Client: My target is a DUF1659 domain-containing protein from Tissierellales: MSLKEYKYESKMKLEFDGGMDGDKQITKFKTYGNIKPDTDNEKFYQVAGSISALQSLPLLKVKRIEEIELEEE

My starting nanobody is: DVQLVESGGGLVQPGGSLRLSCAASGFISSIVLMGWFRQAPGKEREFIGAIDWDDGNTFYAVSEKGRFTISRDNSKNTLYLQMNSLRPEDTAVYYCAAASTRRISARLASYWGQGTLVTVSS

Computed backbone of the complex, before any changes:
């Protein structure tokens, strides 16, 4: 069996500290698309740092989301 | 210091298009990423997208769905935002911003323009 892979553009999901609601930490999520699928993780992380600096919220996590379509040849 | 000046805002009818410009000056060799934000009355500032100044890669908020395009002219140190199919909900003050760091823990490493008003109304 031979499979084709179609790798779509990556998404960047940033998790920010949104402060407290009582004693519960509030987390805010931002998702950014249109990232070239070949971007290495070091560059990806560096770009997240730059975006974080612009938003003035503490960045907690950087996640990379991939979508890969599989098709039988 | 980096100075950012937006231009191109104004009144436009629904369905129309508008192109915003942001000219960077001063210590521009420090810039690593530039982007666009907007803030509608009574709402939080919203990230639209950015372009990495080293390699030209673009990053968009998922909700924009291709209506907005970010580009740049390196020879003029200018960032652009092309907005198509404008809706009344796009009415906001649009801000240009620049980051001079790639580190999460860096001190004050961002610069902001004064904003340009875009009004989408019939």
């Amino acid at each position: 069996m031979s499979l084709k892979e179609y790798k779509y553009e990556s998404k960047m999901k940033l998790e920010f500290d949104g402060g407290m609601d009582g004693d519960k930490q509030i987390t805010k999520f931002k998702t950014y698309g249109n990232i070239k699928p070949d971007t290495d993780n070091e560059k990806f992380y560096q770009v997240a740092g730059s975006i974080s600096a612009l938003q003035s919220l503490p960045l907690l996590k950087v996640k990379r989301i991939e979508e890969i379509e599989l098709e039988e040849e | 210091d980096v100075q950012l000046v937006e231009s191109g805002g104004g009144l436009v009818q629904p369905g129309g298009s508008l192109r915003l410009s942001c000219a960077a000056s001063g210590f521009i060799s420090s810039i690593v990423l530039m982007g666009w934000f907007r803030q509608a009355p009574g709402k939080e500032r919203e990230f639209i997208g950015a372009i990495d100044w080293d390699d030209g890669n673009t990053f968009y908020a998922v909700s924009e769905k291709g209506r907005f395009t970010i580009s740049r002219d390196n020879s003029k140190n200018t960032l652009y935002l092309q907005m198509n199919s404008l809706r009344p909900e796009d009415t906001a003050v649009y801000y240009c911003a620049a980051a001079s760091t790639r580190r999460i823990s860096a001190r004050l490493a961002s610069y902001w323009g004064q904003g340009t008003l875009v009004t989408v109304s019939s």

How does it sit?

Consultant: All structures and outcomes here are computed predictions, not measurements. Numbering is sequential along each chain.

The binder's Tyr60 makes a backbone hydrogen bond with target Gly33, while its Phe59 lies against target Ile35 and Val47. Binder Phe37, Ala97 and Ala99 gather around target Leu54, and in CDR2, Asp52 and Asp55 form salt bridges with target Lys43.

Client: Do T58S, A98I, T101N and I104F help or hurt? On the target, the threonines hydrogen-bond to Asn34 and Ser50, the alanine grazes Leu54, and the isoleucine meets Tyr45 and Leu59.

Consultant: Neither, by prediction. Binder Ser58 keeps the hydroxyl and its bond, while Asn101 and Phe104 disengage. New packing elsewhere may compensate. The start remains the parent, the design each step builds on.

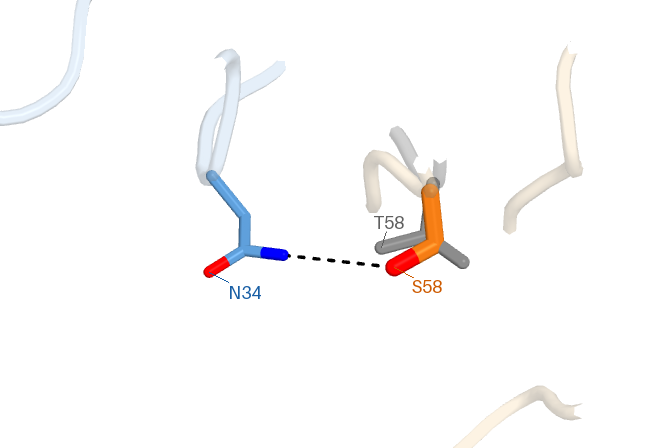
T58S beside target Asn34, with the old side chain gray, the new one orange and the target blue. Throughout, dashed lines are the polar contacts of just the one model drawn; the text counts only contacts that most of the models share.

Client: Would N57I, A99V, I104E and S110A strengthen the grip? The asparagine skims target Lys36 and Thr39, the alanine meets Ser50 and Leu54, the isoleucine Tyr45 and Leu59, and the serine Leu54.

Consultant: No, predicted binding stays roughly where it was. Binder Ile57 settles against target Thr39 and Val99 adds target Ala53, but Glu104 and Ala110 contribute little contact. Gains and losses may cancel.

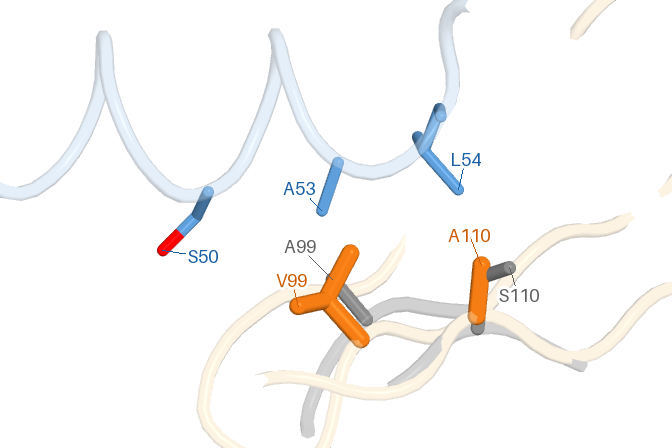
A99V and S110A beside target Ser50, Ala53 and Leu54.

Client: Can I order S110G without losing binding? That serine rests on target Leu54.

Consultant: Yes, binding is predicted to hold steady. Glycine only brushes target Ala53 and Leu54, suggesting the serine's contact is dispensable.

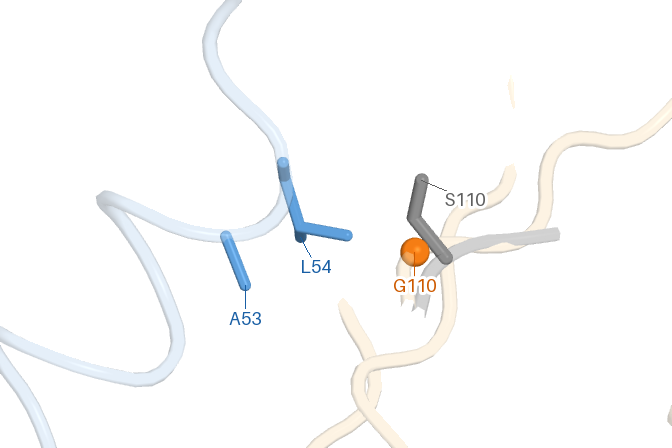
S110G beside target Ala53 and Leu54.

Client: Does D52Y, F59Y, T101L plus R103D retain, exceed or fall short of the parent's binding? The originals contact target Lys43, Ile35 and Val47, Ser50, and faintly Gly49.

Consultant: It is predicted to fall short, with no reliable placement. Losing a salt bridge or putting a hydroxyl on a hydrophobic patch could each contribute.

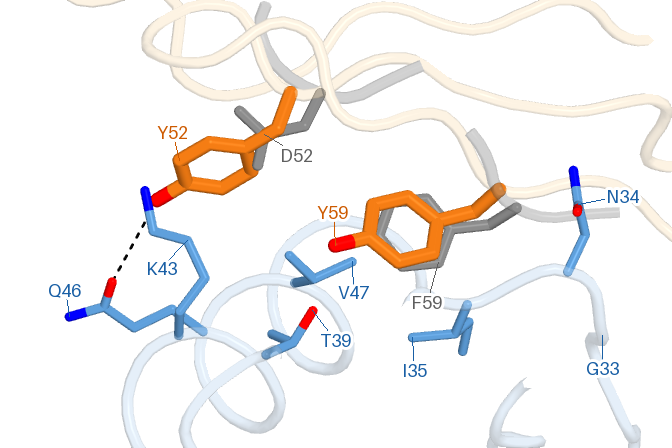
F59Y and D52Y near target Ile35, Lys43 and Val47.

Client: Do L33H, F59V, R102D and I104L help or hurt? On the target, the leucine meets Ser50, the phenylalanine Ile35 and Val47, the arginine Gln46 near like-charged Lys43, and the isoleucine Tyr45 and Leu59.

Consultant: They hurt predicted binding, and the pose is uncertain. Shrinking binder Phe59 may uncover hydrophobic surface, though no substitution is isolated.

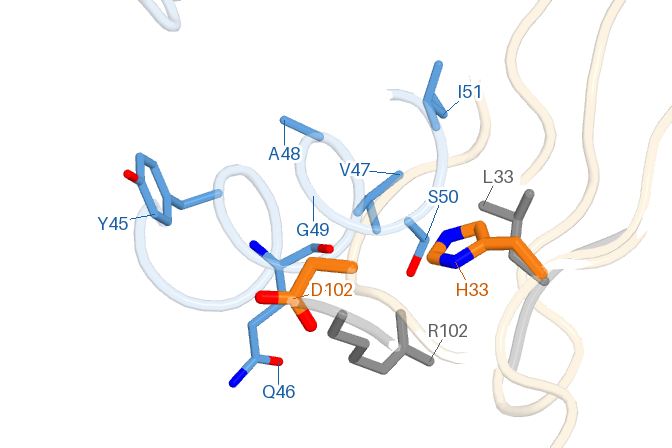
R102D and L33H overlaid on the parent's pose, near target Gln46 and Ser50.

Client: Would L33F, T58I, A99F and S110R strengthen the grip? The threonine bonds to target Asn34, and the others cover target Ser50 and Leu54.

Consultant: No, they weaken the modelled grip. No dependable pose emerges; the larger side chains may crowd the target helix.

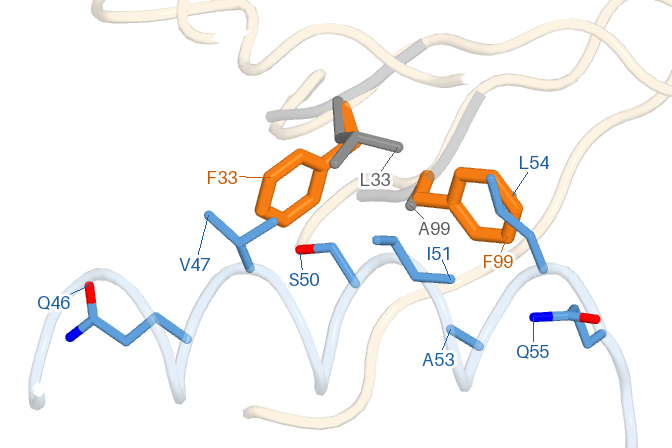
L33F and A99F overlaid on the parent's pose, near target Ser50 and Leu54.

Client: Can I safely order A99T, where alanine touches target Ser50 and Leu54?

Consultant: Yes, binding is expected to hold. Threonine keeps both contacts and hydrogen-bonds to that serine, but binder Thr101 loses its own bond there, perhaps an even trade.

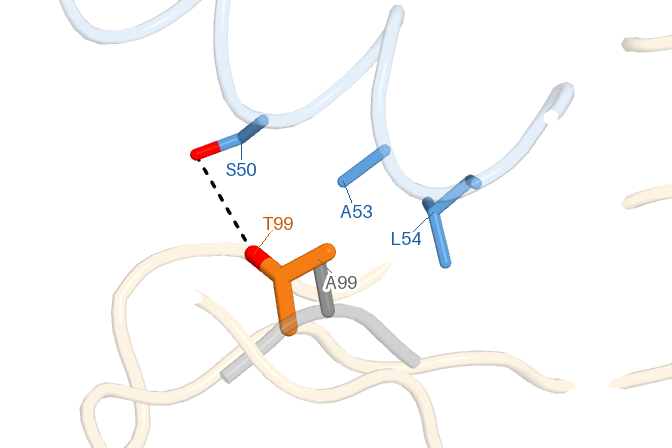
A99T beside target Ser50, Ala53 and Leu54.

Client: How does A98K, T101N, R102S plus R103W compare with the parent? The middle two originals contact target Ser50 and Gln46; the outer two graze Leu54 and Gly49.

Consultant: It falls short in predicted binding. Without a trustworthy pose, contacts cannot explain why.

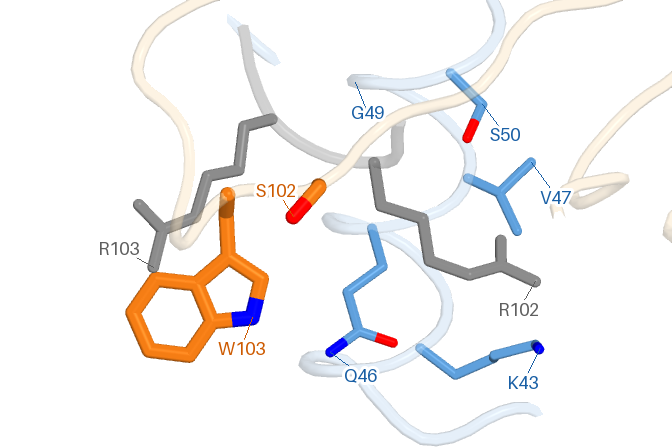
R102S and R103W overlaid on the parent's pose, near target Lys43, Gln46 and Gly49.

Client: Do V32N, G56T, N57F and S110G help or hurt? The valine skims target Ser50, the glycine has no stable partner, the asparagine skims target Lys36 and Thr39, and the serine meets Leu54.

Consultant: They help predicted binding, and this becomes the parent. The pose shifts, and binder Phe57 nestles among target Ile35, Thr39, Lys43, Phe44 and Val47. Binder Thr56 hydrogen-bonds to that lysine, while Asn32 and Gly110 touch only lightly. Filling this largely hydrophobic pocket is a plausible cause, though the substitutions arrive together.

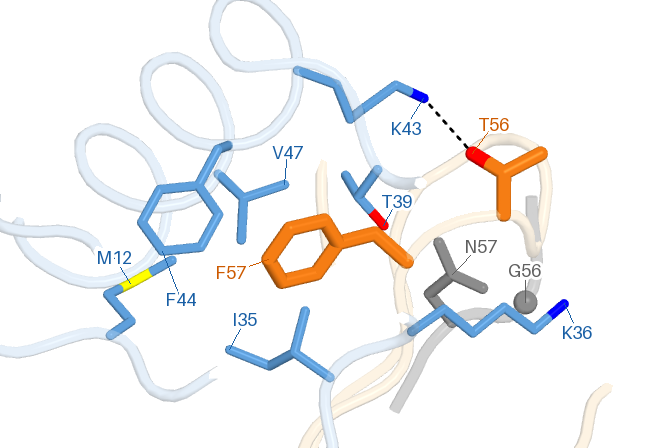
N57F and G56T near target Ile35, Thr39, Lys43, Phe44 and Val47.

Client: Would F57I, replacing the ring in that pocket, strengthen the grip?

Consultant: No, computed binding stays about level. Isoleucine loses target Phe44 but reaches the other pocket residues, so a branched hydrophobe apparently suffices.

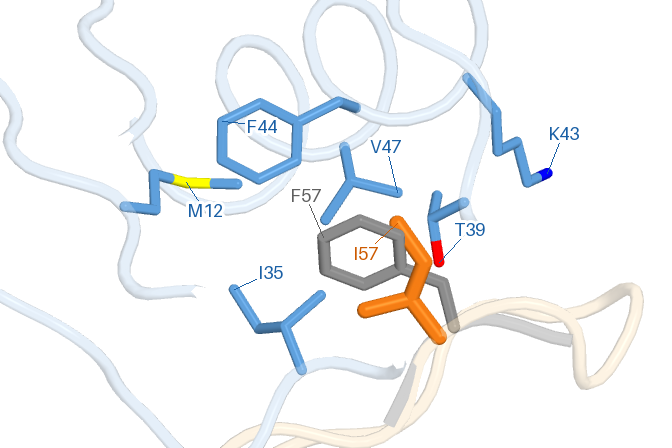
F57I near target Ile35, Phe44 and Val47.

Client: Can I order L33F, D52E, F59W and L108T without worry? The leucines cover target Ser50, Ile51 and Ala53, the aspartate pairs with Lys43, and the phenylalanine meets Tyr32, Ile35, Val47 and Ile51.

Consultant: No, predicted binding drops sharply, leaving no credible pose. Enlarged side chains may overfill a close-fitting surface.

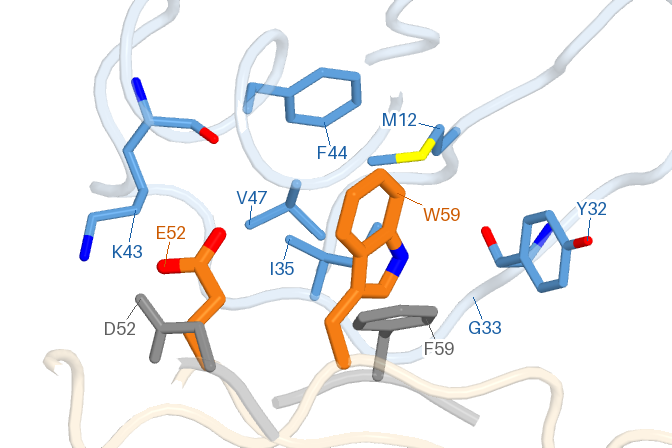
F59W and D52E overlaid on the parent's pose, near target Tyr32, Ile35 and Lys43.

Client: Does A99V alone retain, exceed or fall short of the parent? The alanine sits against target Ser50 and Leu54.

Consultant: It exceeds the parent's predicted binding and is carried forward. Valine adds target Ala53, and binder Phe47 gains target Ile51. A little more nonpolar bulk probably improves the fit; in step 2, the other substitutions or the earlier pose may mask that.

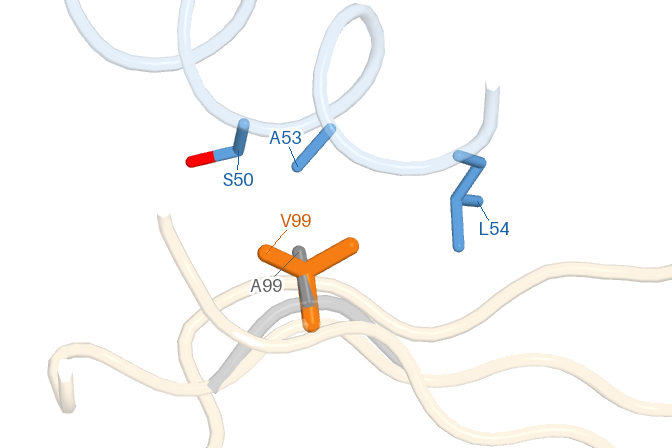
A99V beside target Ser50, Ala53 and Leu54.

Client: Does F57T help or hurt? The ring fills its pocket, now also reaching target Met12.

Consultant: It hurts predicted binding badly. Threonine merely grazes target Thr39, and binder Asp54 and Thr56 lose their bonds to target Lys43, although Asp55 gains one. Threonine seems too small and polar to substitute as isoleucine does.

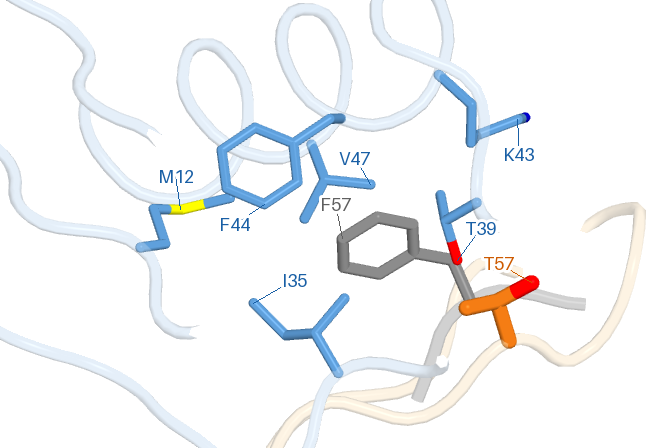
F57T near target Met12, Thr39, Lys43 and Phe44.

Client: Would W53R, F57I, R102S and R103P strengthen the grip? The tryptophan leans on target Lys43, the phenylalanine fills the pocket, and neither arginine has a lasting contact.

Consultant: No, the predicted grip weakens. Binder Ile57 keeps most pocket contacts, the other three stay unengaged, and Thr56 loses its bond. Binder Arg53 might repel target Lys43, or proline might distort CDR3.

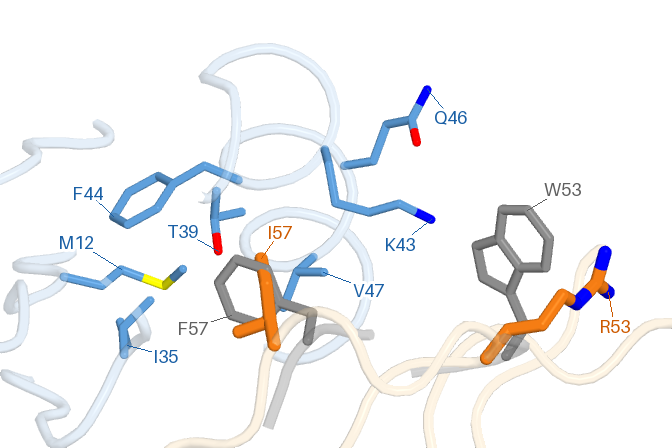
F57I and W53R near target Ile35, Lys43 and Gln46.

Client: Can I safely order N32M, D54N, F57R and G110V? The originals respectively hydrogen-bond to target Ser50, pair with Lys43, fill the pocket and brush Leu54.

Consultant: No, binding is expected to fall steeply, and the placement is unresolved. A positive charge in the pocket and a lost salt bridge are both suspects.

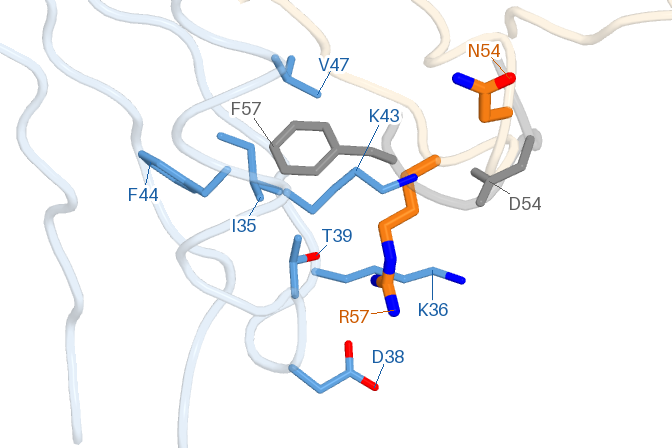
F57R and D54N overlaid on the parent's pose, near target Ile35, Lys43 and Phe44.

Client: How does W53S, removing the ring against target Lys43, compare with the parent?

Consultant: It retains the predicted binding, and the parent stays. Serine makes no lasting contact and binder Thr56 loses its bond, so both interactions appear optional.

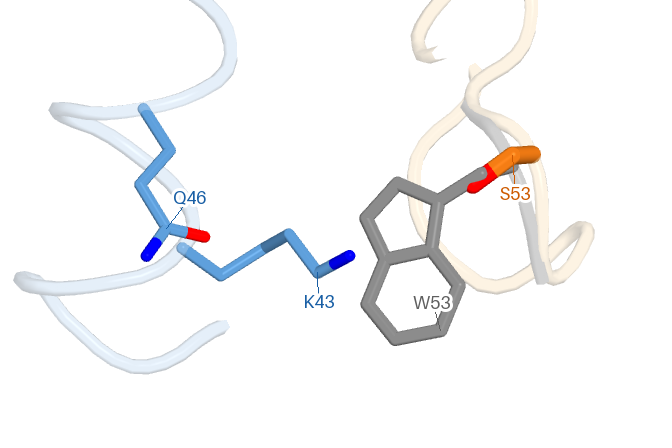
W53S near target Lys43 and Gln46.

Client: Do T56E, R107Q, L108V and Y111I help or hurt? On the target, the threonine bonds to Lys43, the arginine to the backbone of Ser52 and Gln55, the leucine meets Ser50, and the tyrosine skims Leu54.

Consultant: They hurt greatly in the prediction. Binder Val108 just reaches target Ala53, the other three detach, and packing on target Ile51 thins. CDR3 may lose its brace against the helix.

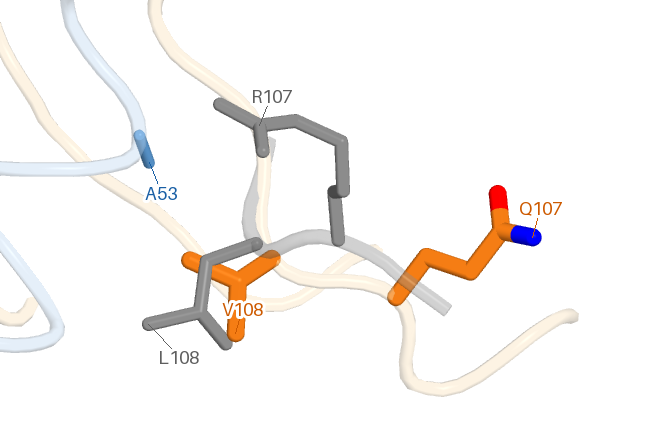
R107Q and L108V near target Ala53, with the parent overlaid on the variant's pose.

Client: Would S29D, W53G, D55G and S105T strengthen the grip? Only the tryptophan holds a contact, with target Lys43.

Consultant: Yes, they strengthen predicted binding and are kept. None of the new residues steadily touches the target. Target Met12 passes from binder Phe57 to Phe59, and binder Thr56 loses its bond, so the contacts don't explain the gain.

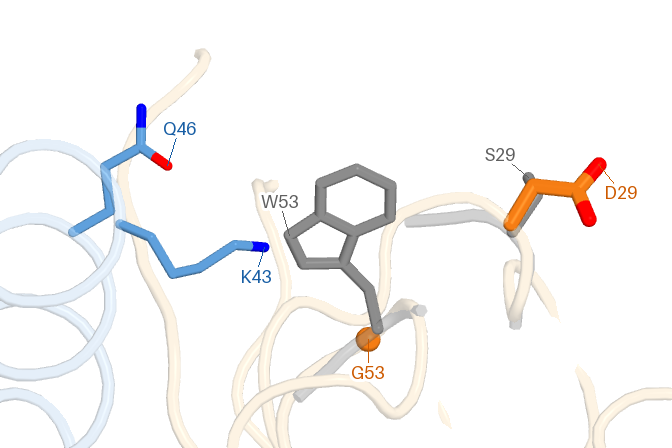
W53G and S29D with target Lys43 and Gln46.

Client: Which design is best overall?

Consultant: The one combining steps 9, 12 and 18, predicted to bind far better than the start, with a confidently modelled interface: DVQLVESGGGLVQPGGSLRLSCAASGFIDSINLMGWFRQAPGKEREFIGAIDGDGTFTFYAVSEKGRFTISRDNSKNTLYLQMNSLRPEDTAVYYCAAVSTRRITARLAGYWGQGTLVTVSS

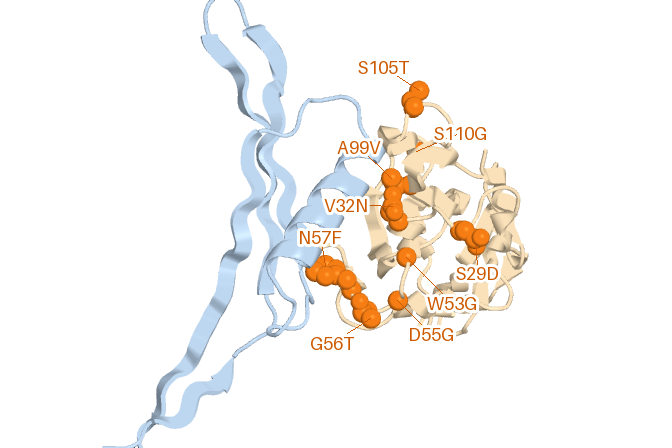
The final complex, target pale blue and binder pale orange, with side chains that differ from the start as orange spheres.

Client: What does this target want from a binder?

Consultant: The predictions favor a sizeable hydrophobe at binder position 57, phenylalanine or isoleucine, in the pocket around target Ile35 and Val47. At binder position 99 they favor valine, against target Ser50, Ala53 and Leu54.

Around these, the favored design keeps binder Leu33, Phe47 and Phe59 on target Ile51, binder Phe37, Ala97 and Trp112 on target Leu54, and binder Tyr60's backbone bond to target Gly33. Its Asp52 and Asp54 complement the charge of target Lys43.

The clearest thing to avoid is a small polar residue like threonine at 57. The predictions also discourage arginine there, a ring at 99, and replacing binder Leu33, Asp52, Asp54, Phe59, Arg107 or Leu108, though those warnings rest only on combined substitutions.